# Minibinder design against an SCP2 domain-containing protein

The target is an SCP2 domain-containing protein from Actinomycetes.

Target sequence: MEYLSEEFFAEFSRRGRKLAEQPGLSLVVQYLITEVPDGRADVHYYFDVRDGRIEHAVLGDAPQPDISIATTFADNLRILVGELAASEAFMSGRLRPSGNMAKLTAMMPLVQSTGYQQLVATMRGLCAIPA

Starting binder: SKRTFKNFAEILLQFAKEAKEAEEKGEKEEVKFDEKQFKKLIDMFKKIKPELMTEEVKNILKEMAELFKKDLKELIEYLKNVIKELEQ

Structure prediction before any mutation:
């Protein structure tokens, strides 16, 4: 499947619903992906996280996101392929968050979890990786 | 590098501003803007970037944690000054 396609997010959602439950960890995370190759438009998508599971991963804009994360296509892809850890990207400024910082902090263990790391690795194996 | 620590300080500044706003409004959220969450960010930075933990950086992080307990207005000003110095 193509990286960041509708099929990609449908599969991400299906697998995200199987993550370990984390009661009370509920938020909407908006992603803003810039510098997409070949002059393509920025990609916007969001995760609807409910009790630690990614209930929906959706192309487009959420009406009321709790946090927004800006990054480049290249850095987001580096995270997919395992060349950059999401937690490291946050600490180095490659993922630029805004919004509800308490919810961002509460989300960090999810993105560092083995379950989330395995989800990302599985999605990498299902994608045709762009050049 | 100084850029990496500067970016982290900017995250902490945003957290401190939101904690101060919540304190002023008397708001209680399910996920709190509190010292525990603030220290969690600091501990994650130490774990991820141990090579940046010079004595100077450790002292700055310690002061940030102490100011969070004491006075969020002072913390915000301290963070702004740290960020400004790191821009050089």
């Amino acid at each position: 499947m193509e990286y960041l396609s509708e099929e990609f997010f449908a599969e991400f959602s299906r697998r995200g619903r199987k993550l370990a439950e984390q009661p009370g960890l509920s938020l909407v995370v908006q992603y803003l992906i810039t510098e997409v190759p070949d002059g393509r438009a920025d990609v916007h998508y969001y995760f609807d996280v409910r009790d630690g599971r990614i209930e929906h991963a959706v192309l487009g804009d959420a009406p009321q996101p709790d946090i927004s994360i800006a990054t480049t296509f290249a850095d987001n892809l580096r995270i997919l392929v395992g060349e950059l850890a999401a937690s490291e990207a946050f600490m180095s400024g490659r993922l630029r968050p805004s919004g509800n910082m308490a919810k961002l902090t509460a989300m960090m263990p999810l993105v560092q979890s083995t379950g989330y790391q395995q989800l990302v690795a599985t999605m990498r194996g299902l994608c045709a990786i762009p050049a | 590098s100084k850029r990496t620590f500067k970016n982290f300080a900017e995250i902490l500044l945003q957290f401190a501003k939101e904690a101060k706003e919540a304190e002023e409004k008397g708001e209680k959220e399910e996920v709190k803007f509190d010292e525990k969450q603030f220290k969690k960010l600091i501990d994650m930075f130490k774990k991820i970037k141990p090579e940046l933990m010079t004595e100077e950086v450790k002292n700055i992080l310690k002061e940030m944690a102490e100011l969070f307990k004491k006075d969020l207005k002072e913390l915000i000003e301290y963070l702004k000054n740290v960020i400004k110095e790191l821009e050089q």

All structures and binding outcomes here are computed predictions, not measurements.

## Step 1. Positions 11 and 18

The binder takes tyrosine in place of Ile11 and lysine in place of Glu18. Ile11 only grazes target Phe90 and Met101, while Glu18 lies against target Asn100 and Met101 and hydrogen-bonds to the Met101 backbone.

The variant's predicted grip is looser than before. No reliable pose emerges, so the added bulk and the charge reversal both remain suspects.

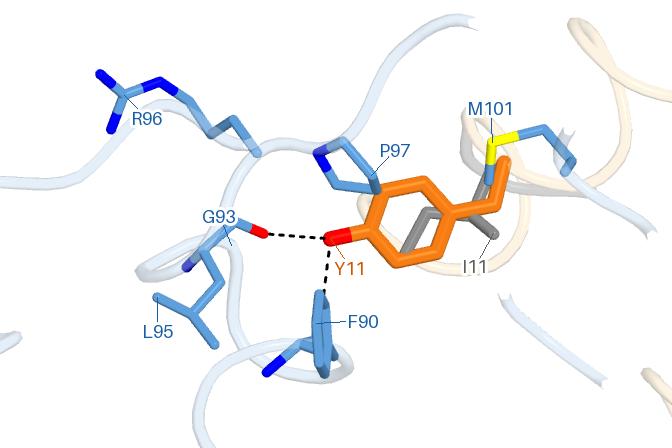
Tyrosine in place of Ile11 near target Phe90, Pro97 and Met101, with the old side chain gray, the new one orange and target residues blue. Only one of the repeated predictions is pictured each time, with dashes for its possible hydrogen bonds; the text follows the consensus of the predictions, so the two can differ.

## Step 2. Positions 11 and 18, with alanine

Tyrosine in place of Ile11, beside target Phe90 and Met101, now comes with alanine in place of Glu18, which bonds to the target backbone.

The pair appears to impair modelled binding, again without a dependable pose. The shared tyrosine may be too large, though both variants also give up Glu18.

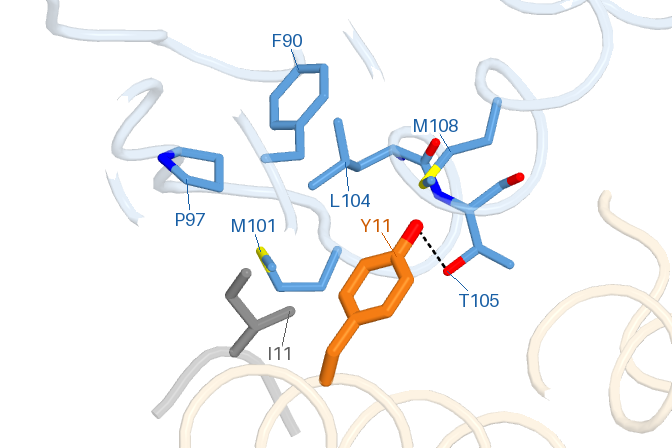
Tyrosine in place of Ile11, with target Phe90, Pro97, Met101 and Leu104.

## Step 3. Positions 4, 8, 41 and 48

This step puts leucine in place of Thr4, tyrosine in place of Phe8, tryptophan in place of Leu41 and alanine in place of Ile48. On the target, Thr4 brushes Met91 and Ser92, Phe8 meets Met91, Leu41 meets Thr105, and Ile48 covers Ser87, Glu88 and Met91.

These mutations undermine the predicted interaction and leave the pose uncertain. Reshaping so much of the surface around target Met91 may spoil the fit.

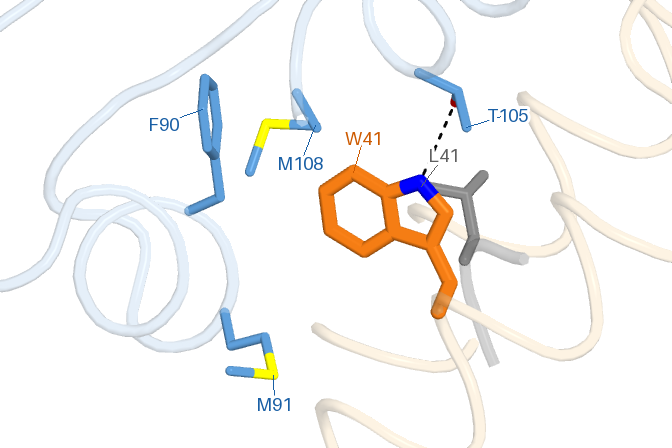
Tryptophan in place of Leu41, with target Phe90, Met91, Thr105 and Met108.

## Step 4. Positions 18 and 49

The binder receives glutamine in place of Glu18, at the target's Asn100 and Met101, and phenylalanine in place of Lys49, a loop residue that forms a salt bridge with target Glu88.

The predicted effect on binding is strongly positive, making this the best design so far. Gln18 hydrogen-bonds to the backbone of target Gly99 and Met101, and Phe49 rests on target Glu88 and Met91. Binder Asn7 also shifts its backbone bonding from target Ser92 to Phe90 and Met91. An amide can donate hydrogen bonds where a carboxylate only accepts, and covering a methionine may be worth more than a salt bridge. Either mutation could account for the gain.

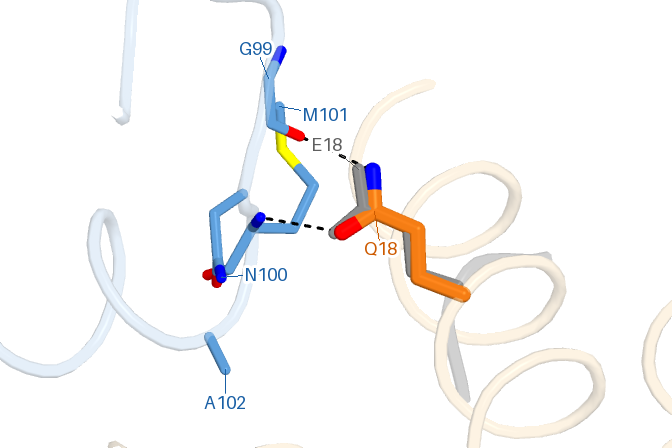
Glutamine in place of Glu18, with target Gly99, Asn100, Met101 and Ala102.

## Step 5. Positions 8, 41, 44 and 45

With Gln18 and Phe49 carried forward, the mutations are methionine in place of Phe8 and Phe45, glycine in place of Leu41 and phenylalanine in place of Met44. Both original rings touch target Met91, Leu41 touches target Thr105, and Met44 spans target Met91 and Met108.

The variant is expected to lose much affinity, and has no trustworthy pose. Removing the rings probably loosens the packing around target Met91, and glycine may destabilize the second helix.

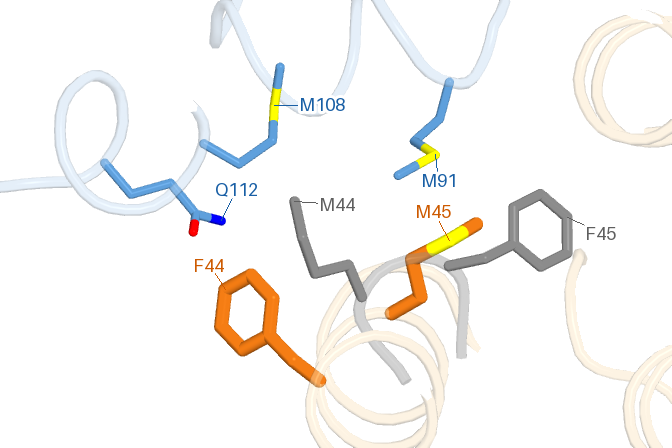
Phenylalanine in place of Met44 and methionine in place of Phe45, laid onto the earlier design's pose beside target Met91, Met108 and Gln112.

## Step 6. Positions 14, 31, 37 and 40

Here the binder has tyrosine in place of Gln14, leucine in place of Val31, glutamate in place of Gln37 and asparagine in place of Lys40. On the target, Gln14 contacts Met101, Val31 contacts Ala102, Lys103 and Ala106, and Gln37 and Lys40 contact Thr105.

Introducing them is predicted to lower binding sharply. The binder cannot be placed reliably, so no contacts explain the loss.

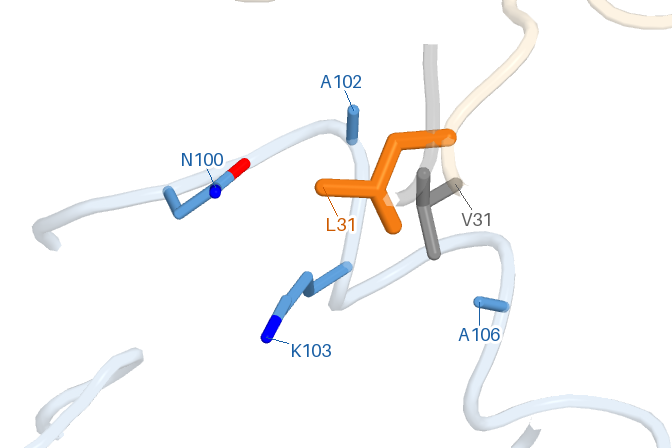
Leucine in place of Val31, with target Asn100, Ala102, Lys103 and Ala106.

## Step 7. Positions 8 and 48

Leucine goes in place of Phe8, which leans on target Met91, and lysine in place of Ile48, which lies over target Ser87 and Glu88.

The modelled grip is looser than that of the best design so far. Leu8 scarcely reaches target Met91, and Lys48 hydrogen-bonds to target Ser87 but loses the isoleucine's packing. The polar contact apparently does not repay the lost nonpolar cover.

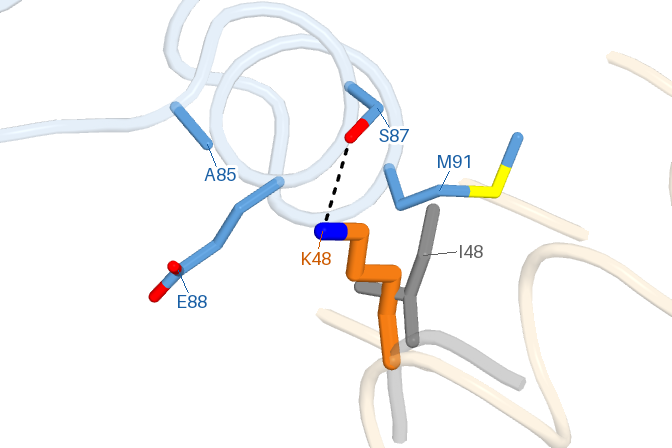
Lysine in place of Ile48, with target Ser87, Glu88 and Met91.

## Step 8. Positions 18 and 37

This variant has asparagine in place of Gln18, which bonds to the backbone of target Gly99 and Met101, and glycine in place of Gln37, which rests on target Thr105.

The mutations appear to impair predicted binding severely. Asn18 still touches target Met101 but loses the hydrogen bonds, and Gly37 makes no lasting contact. Binder Asn7 slips back to target Ser92, although binder Gln14 gains a bond to the target Pro97 backbone. Asparagine is probably too short for glutamine's role, and the glycine may add to the cost.

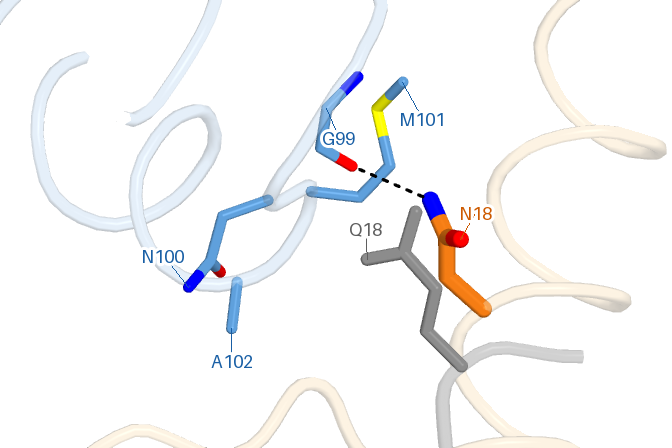
Asparagine in place of Gln18, with target Gly99, Asn100 and Met101.

## Step 9. Positions 11, 33, 63 and 64

The mutations are leucine in place of Ile11, glutamate in place of Phe33, lysine in place of Glu63 and alanine in place of Met64. Ile11 skims target Phe90 and Met101, Phe33 touches target Ala102, and the other two, on the third helix, have no steady target contact.

The predicted interaction is reinforced, and this becomes the best design so far. Leu11 settles against target Pro97 and Met101, while the other new residues stay off the target. Binder Leu41 and Ile48 now reach target Met91 as Met44 leaves it, and binder Gln37 takes over target Ala102 from Val31. Leucine branches farther from the backbone than isoleucine and may fit this patch better, but its contribution is not isolated.

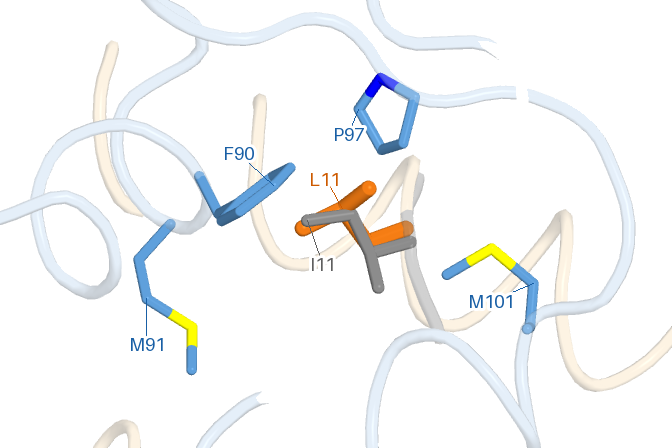
Leucine in place of Ile11, with target Phe90, Met91, Pro97 and Met101.

## Step 10. Positions 18 and 48

With all four mutations retained, the binder takes glutamate in place of Gln18 and valine in place of Ile48. Gln18 bonds to the backbone of target Gly99 and Met101, and Ile48 covers target Ser87, Glu88 and Met91.

The computed effect on binding is negative. Glu18 bonds to the backbone of target Asn100 and Met101, missing Gly99. Val48 no longer reaches target Ser87, and binder Leu41 loses target Met91 and Thr105. The missing amide donor and the shorter side chain could each contribute.

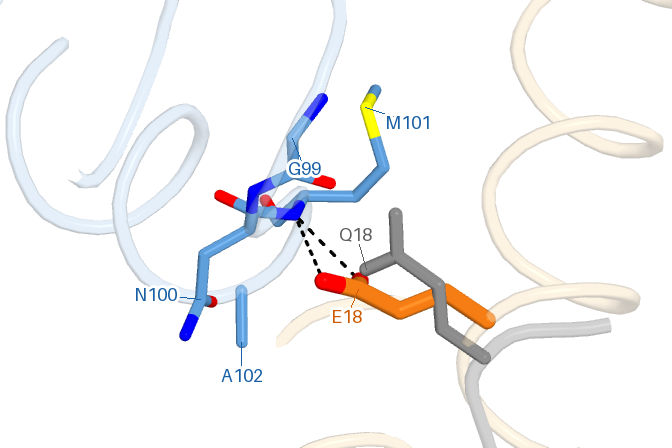
Glutamate in place of Gln18, with target Gly99, Asn100 and Met101.

## Step 11. Positions 11 and 45

Phenylalanine goes in place of Leu11, which sits on target Pro97 and Met101, and tyrosine in place of Phe45, which sits on target Met91.

The variant is predicted to lose affinity. Both new residues keep those contacts, and Phe11 adds target Phe90, so the contacts do not explain the decline. The ring at 11 may be too bulky, or the hydroxyl at 45 poorly accommodated.

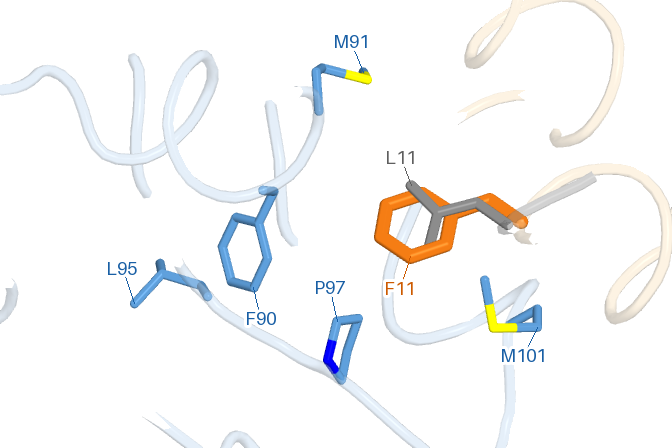
Phenylalanine in place of Leu11, with target Phe90, Pro97 and Met101.

## Step 12. Positions 4, 8, 37 and 45

This step puts tyrosine in place of Thr4, valine in place of Phe8, threonine in place of Gln37 and asparagine in place of Phe45. On the target, Thr4 touches Ser92, Gln37 touches Ala102 and Thr105, and both rings touch Met91.

Introducing these is expected to lower binding greatly, and no convincing pose results. As in step 5, losing both rings beside target Met91 is a plausible cause.

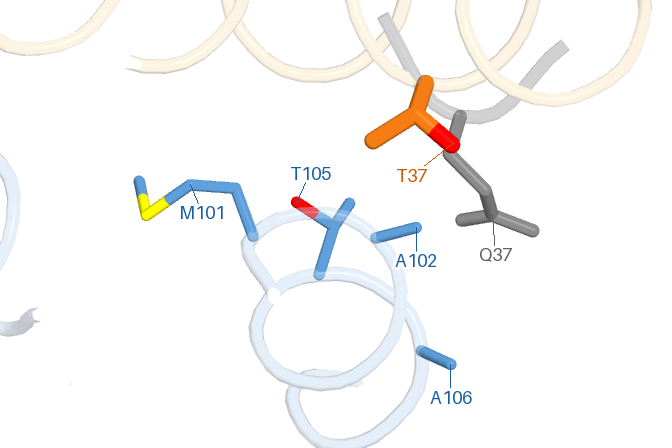
Threonine in place of Gln37, with target Met101, Ala102, Thr105 and Ala106.

## Step 13. Positions 34 and 45

The binder has phenylalanine in place of Asp34, which just grazes target Ala102, and tyrosine in place of Phe45, next to target Met91.

Its predicted grip is far looser than before. Phe34 rests on target Ala102 and Tyr45 keeps target Met91, but binder Leu41 loses target Thr105, and binder Ile48 loses target Met91 as Met44 regains it. The second helix may be sitting differently. Sharing Tyr45 with step 11 casts suspicion on the hydroxyl, though it is never tested alone.

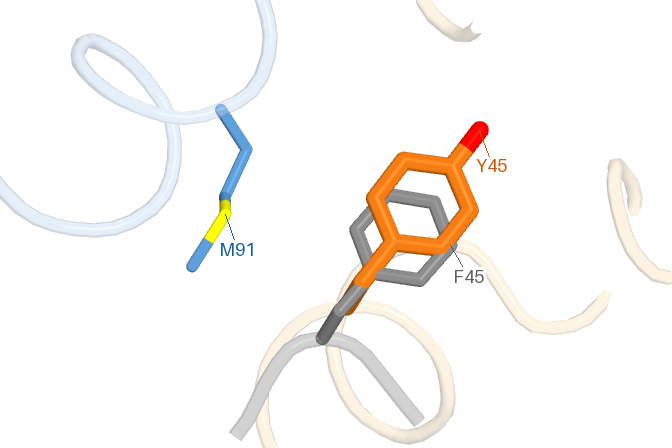
Tyrosine in place of Phe45, with target Met91.

## Step 14. Positions 7 and 41

The mutations are threonine in place of Asn7 and histidine in place of Leu41. Asn7 hydrogen-bonds to the backbone of target Phe90 and Met91 and touches Ser92 and Gly93, while Leu41 spans target Met91 and Thr105.

They appear to impair modelled binding heavily, leaving no reliable pose. Threonine probably cannot reproduce the amide's bonding, and histidine brings polarity to a largely nonpolar contact.

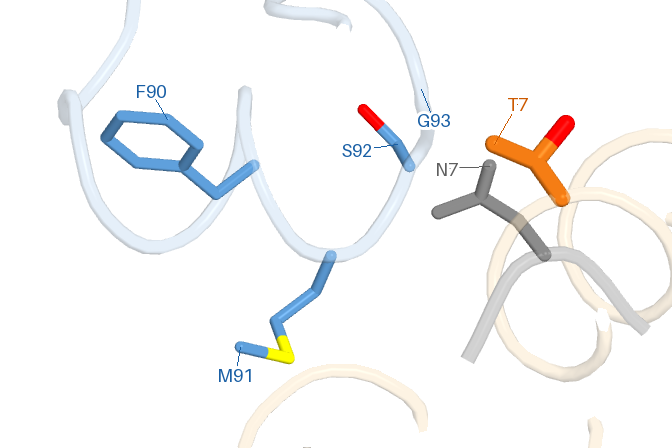
Threonine in place of Asn7, with target Phe90, Met91, Ser92 and Gly93.

## Step 15. Positions 7, 15, 18 and 44

This variant has histidine in place of Asn7, leucine in place of Phe15, tyrosine in place of Gln18 and valine in place of Met44. Asn7 and Gln18 bond to the target backbone, Phe15 covers target Met101 and Ala102, and Met44 reaches target Met108.

The predicted interaction is badly undermined. His7 and Tyr18 lose the backbone bonds, although Tyr18 finds a hydrogen bond to target Asn100. Leu15 lets go of target Ala102, and Val44 trades target Met108 for Met91. The lost backbone bonding and thinner packing probably both matter.

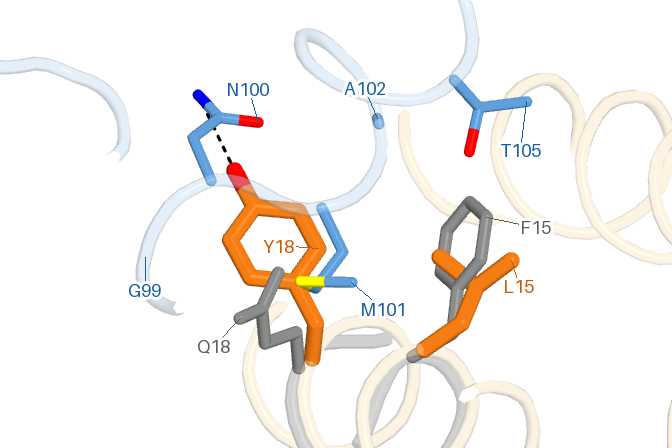
Tyrosine in place of Gln18 and leucine in place of Phe15, with target Gly99, Asn100, Met101 and Ala102.

## Step 16. Positions 7 and 15

Methionine goes in place of Asn7, which bonds to the backbone of target Phe90 and Met91, and isoleucine in place of Phe15, which lies on target Met101 and Ala102.

The predicted effect is strongly negative. Met7 touches target Ser92 and Gly93 without hydrogen bonding, Ile15 keeps only target Met101, and binder Leu11 loses target Pro97 and Met101. Simply filling position 7 seems insufficient, and the ring at 15 may help seat the first helix.

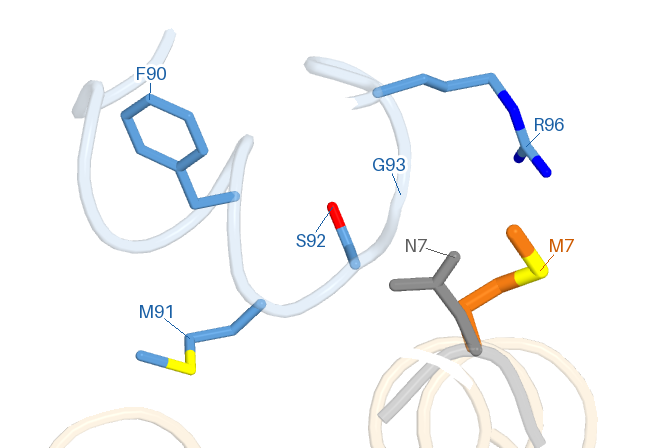
Methionine in place of Asn7, with target Phe90, Met91, Ser92 and Gly93.

## Step 17. Positions 11, 45, 48 and 49

The binder takes isoleucine in place of Leu11, valine in place of Phe45, phenylalanine in place of Ile48 and tryptophan in place of Phe49. Leu11 contacts target Pro97 and Met101. The others surround target Met91, with Ile48 and Phe49 also on target Glu88 and Ile48 on target Ser87.

The variant is expected to lose a great deal of affinity. Ile11 again only skims the target, and Val45 keeps target Met91. Phe48 moves to target Gln112, while Trp49 lies on target Ser87 and Met91. The larger rings seem to rearrange this cluster rather than tighten it.

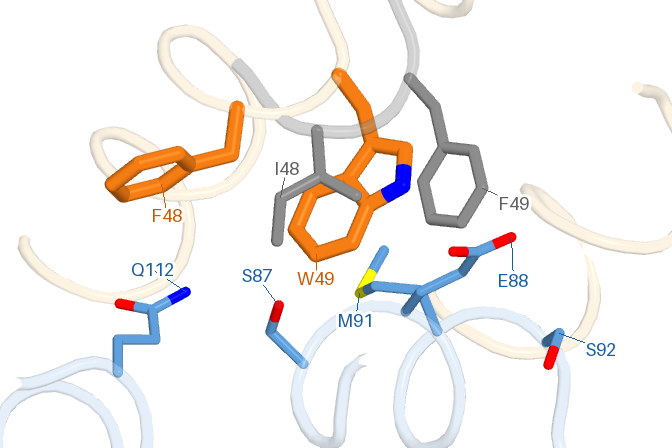
Tryptophan in place of Phe49 and phenylalanine in place of Ile48, with target Ser87, Glu88, Met91 and Gln112.

## The final design

The best design overall comes from step 9 and carries Leu11, Gln18, Glu33, Phe49, Lys63 and Ala64. It is predicted to bind far better than the starting binder, with a confidently modelled interface.

Final binder: SKRTFKNFAELLLQFAKQAKEAEEKGEKEEVKEDEKQFKKLIDMFKKIFPELMTEEVKNILKKAAELFKKDLKELIEYLKNVIKELEQ

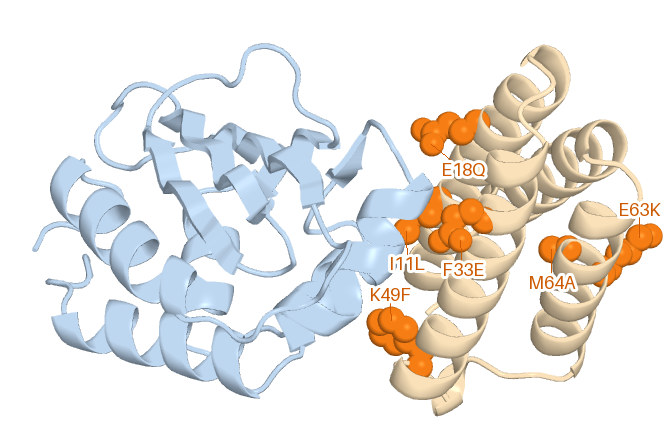
The final complex, with the target pale blue, the binder pale orange and side chains that differ from the start as orange spheres.

## What this target wants from a binder

The predictions favor nonpolar cover for two target methionines. Met91 is surrounded by binder Phe8, Leu41, Phe45, Ile48 and Phe49, and Met101 by binder Leu11, Gln14, Phe15 and Gln18. Along the adjoining target helix, binder Gln37 and Leu41 rest on Thr105, and binder Met44 on Met108.

They also favor amides that reach the target backbone: asparagine at binder position 7 for Phe90 and Met91, and the longer glutamine at 18 for Gly99 and Met101.

Shape appears to matter as much as hydrophobicity. The preferred residues are leucine at 11 and 41, isoleucine at 48, and phenylalanine at 8, 15, 45 and 49. The predictions argue against aromatic rings at 11, smaller residues or tyrosine at 8 and 45, replacing either backbone-bonding amide, and glycine in the second helix. Because every step combines mutations, these preferences are inferences, firmest where several variants agree.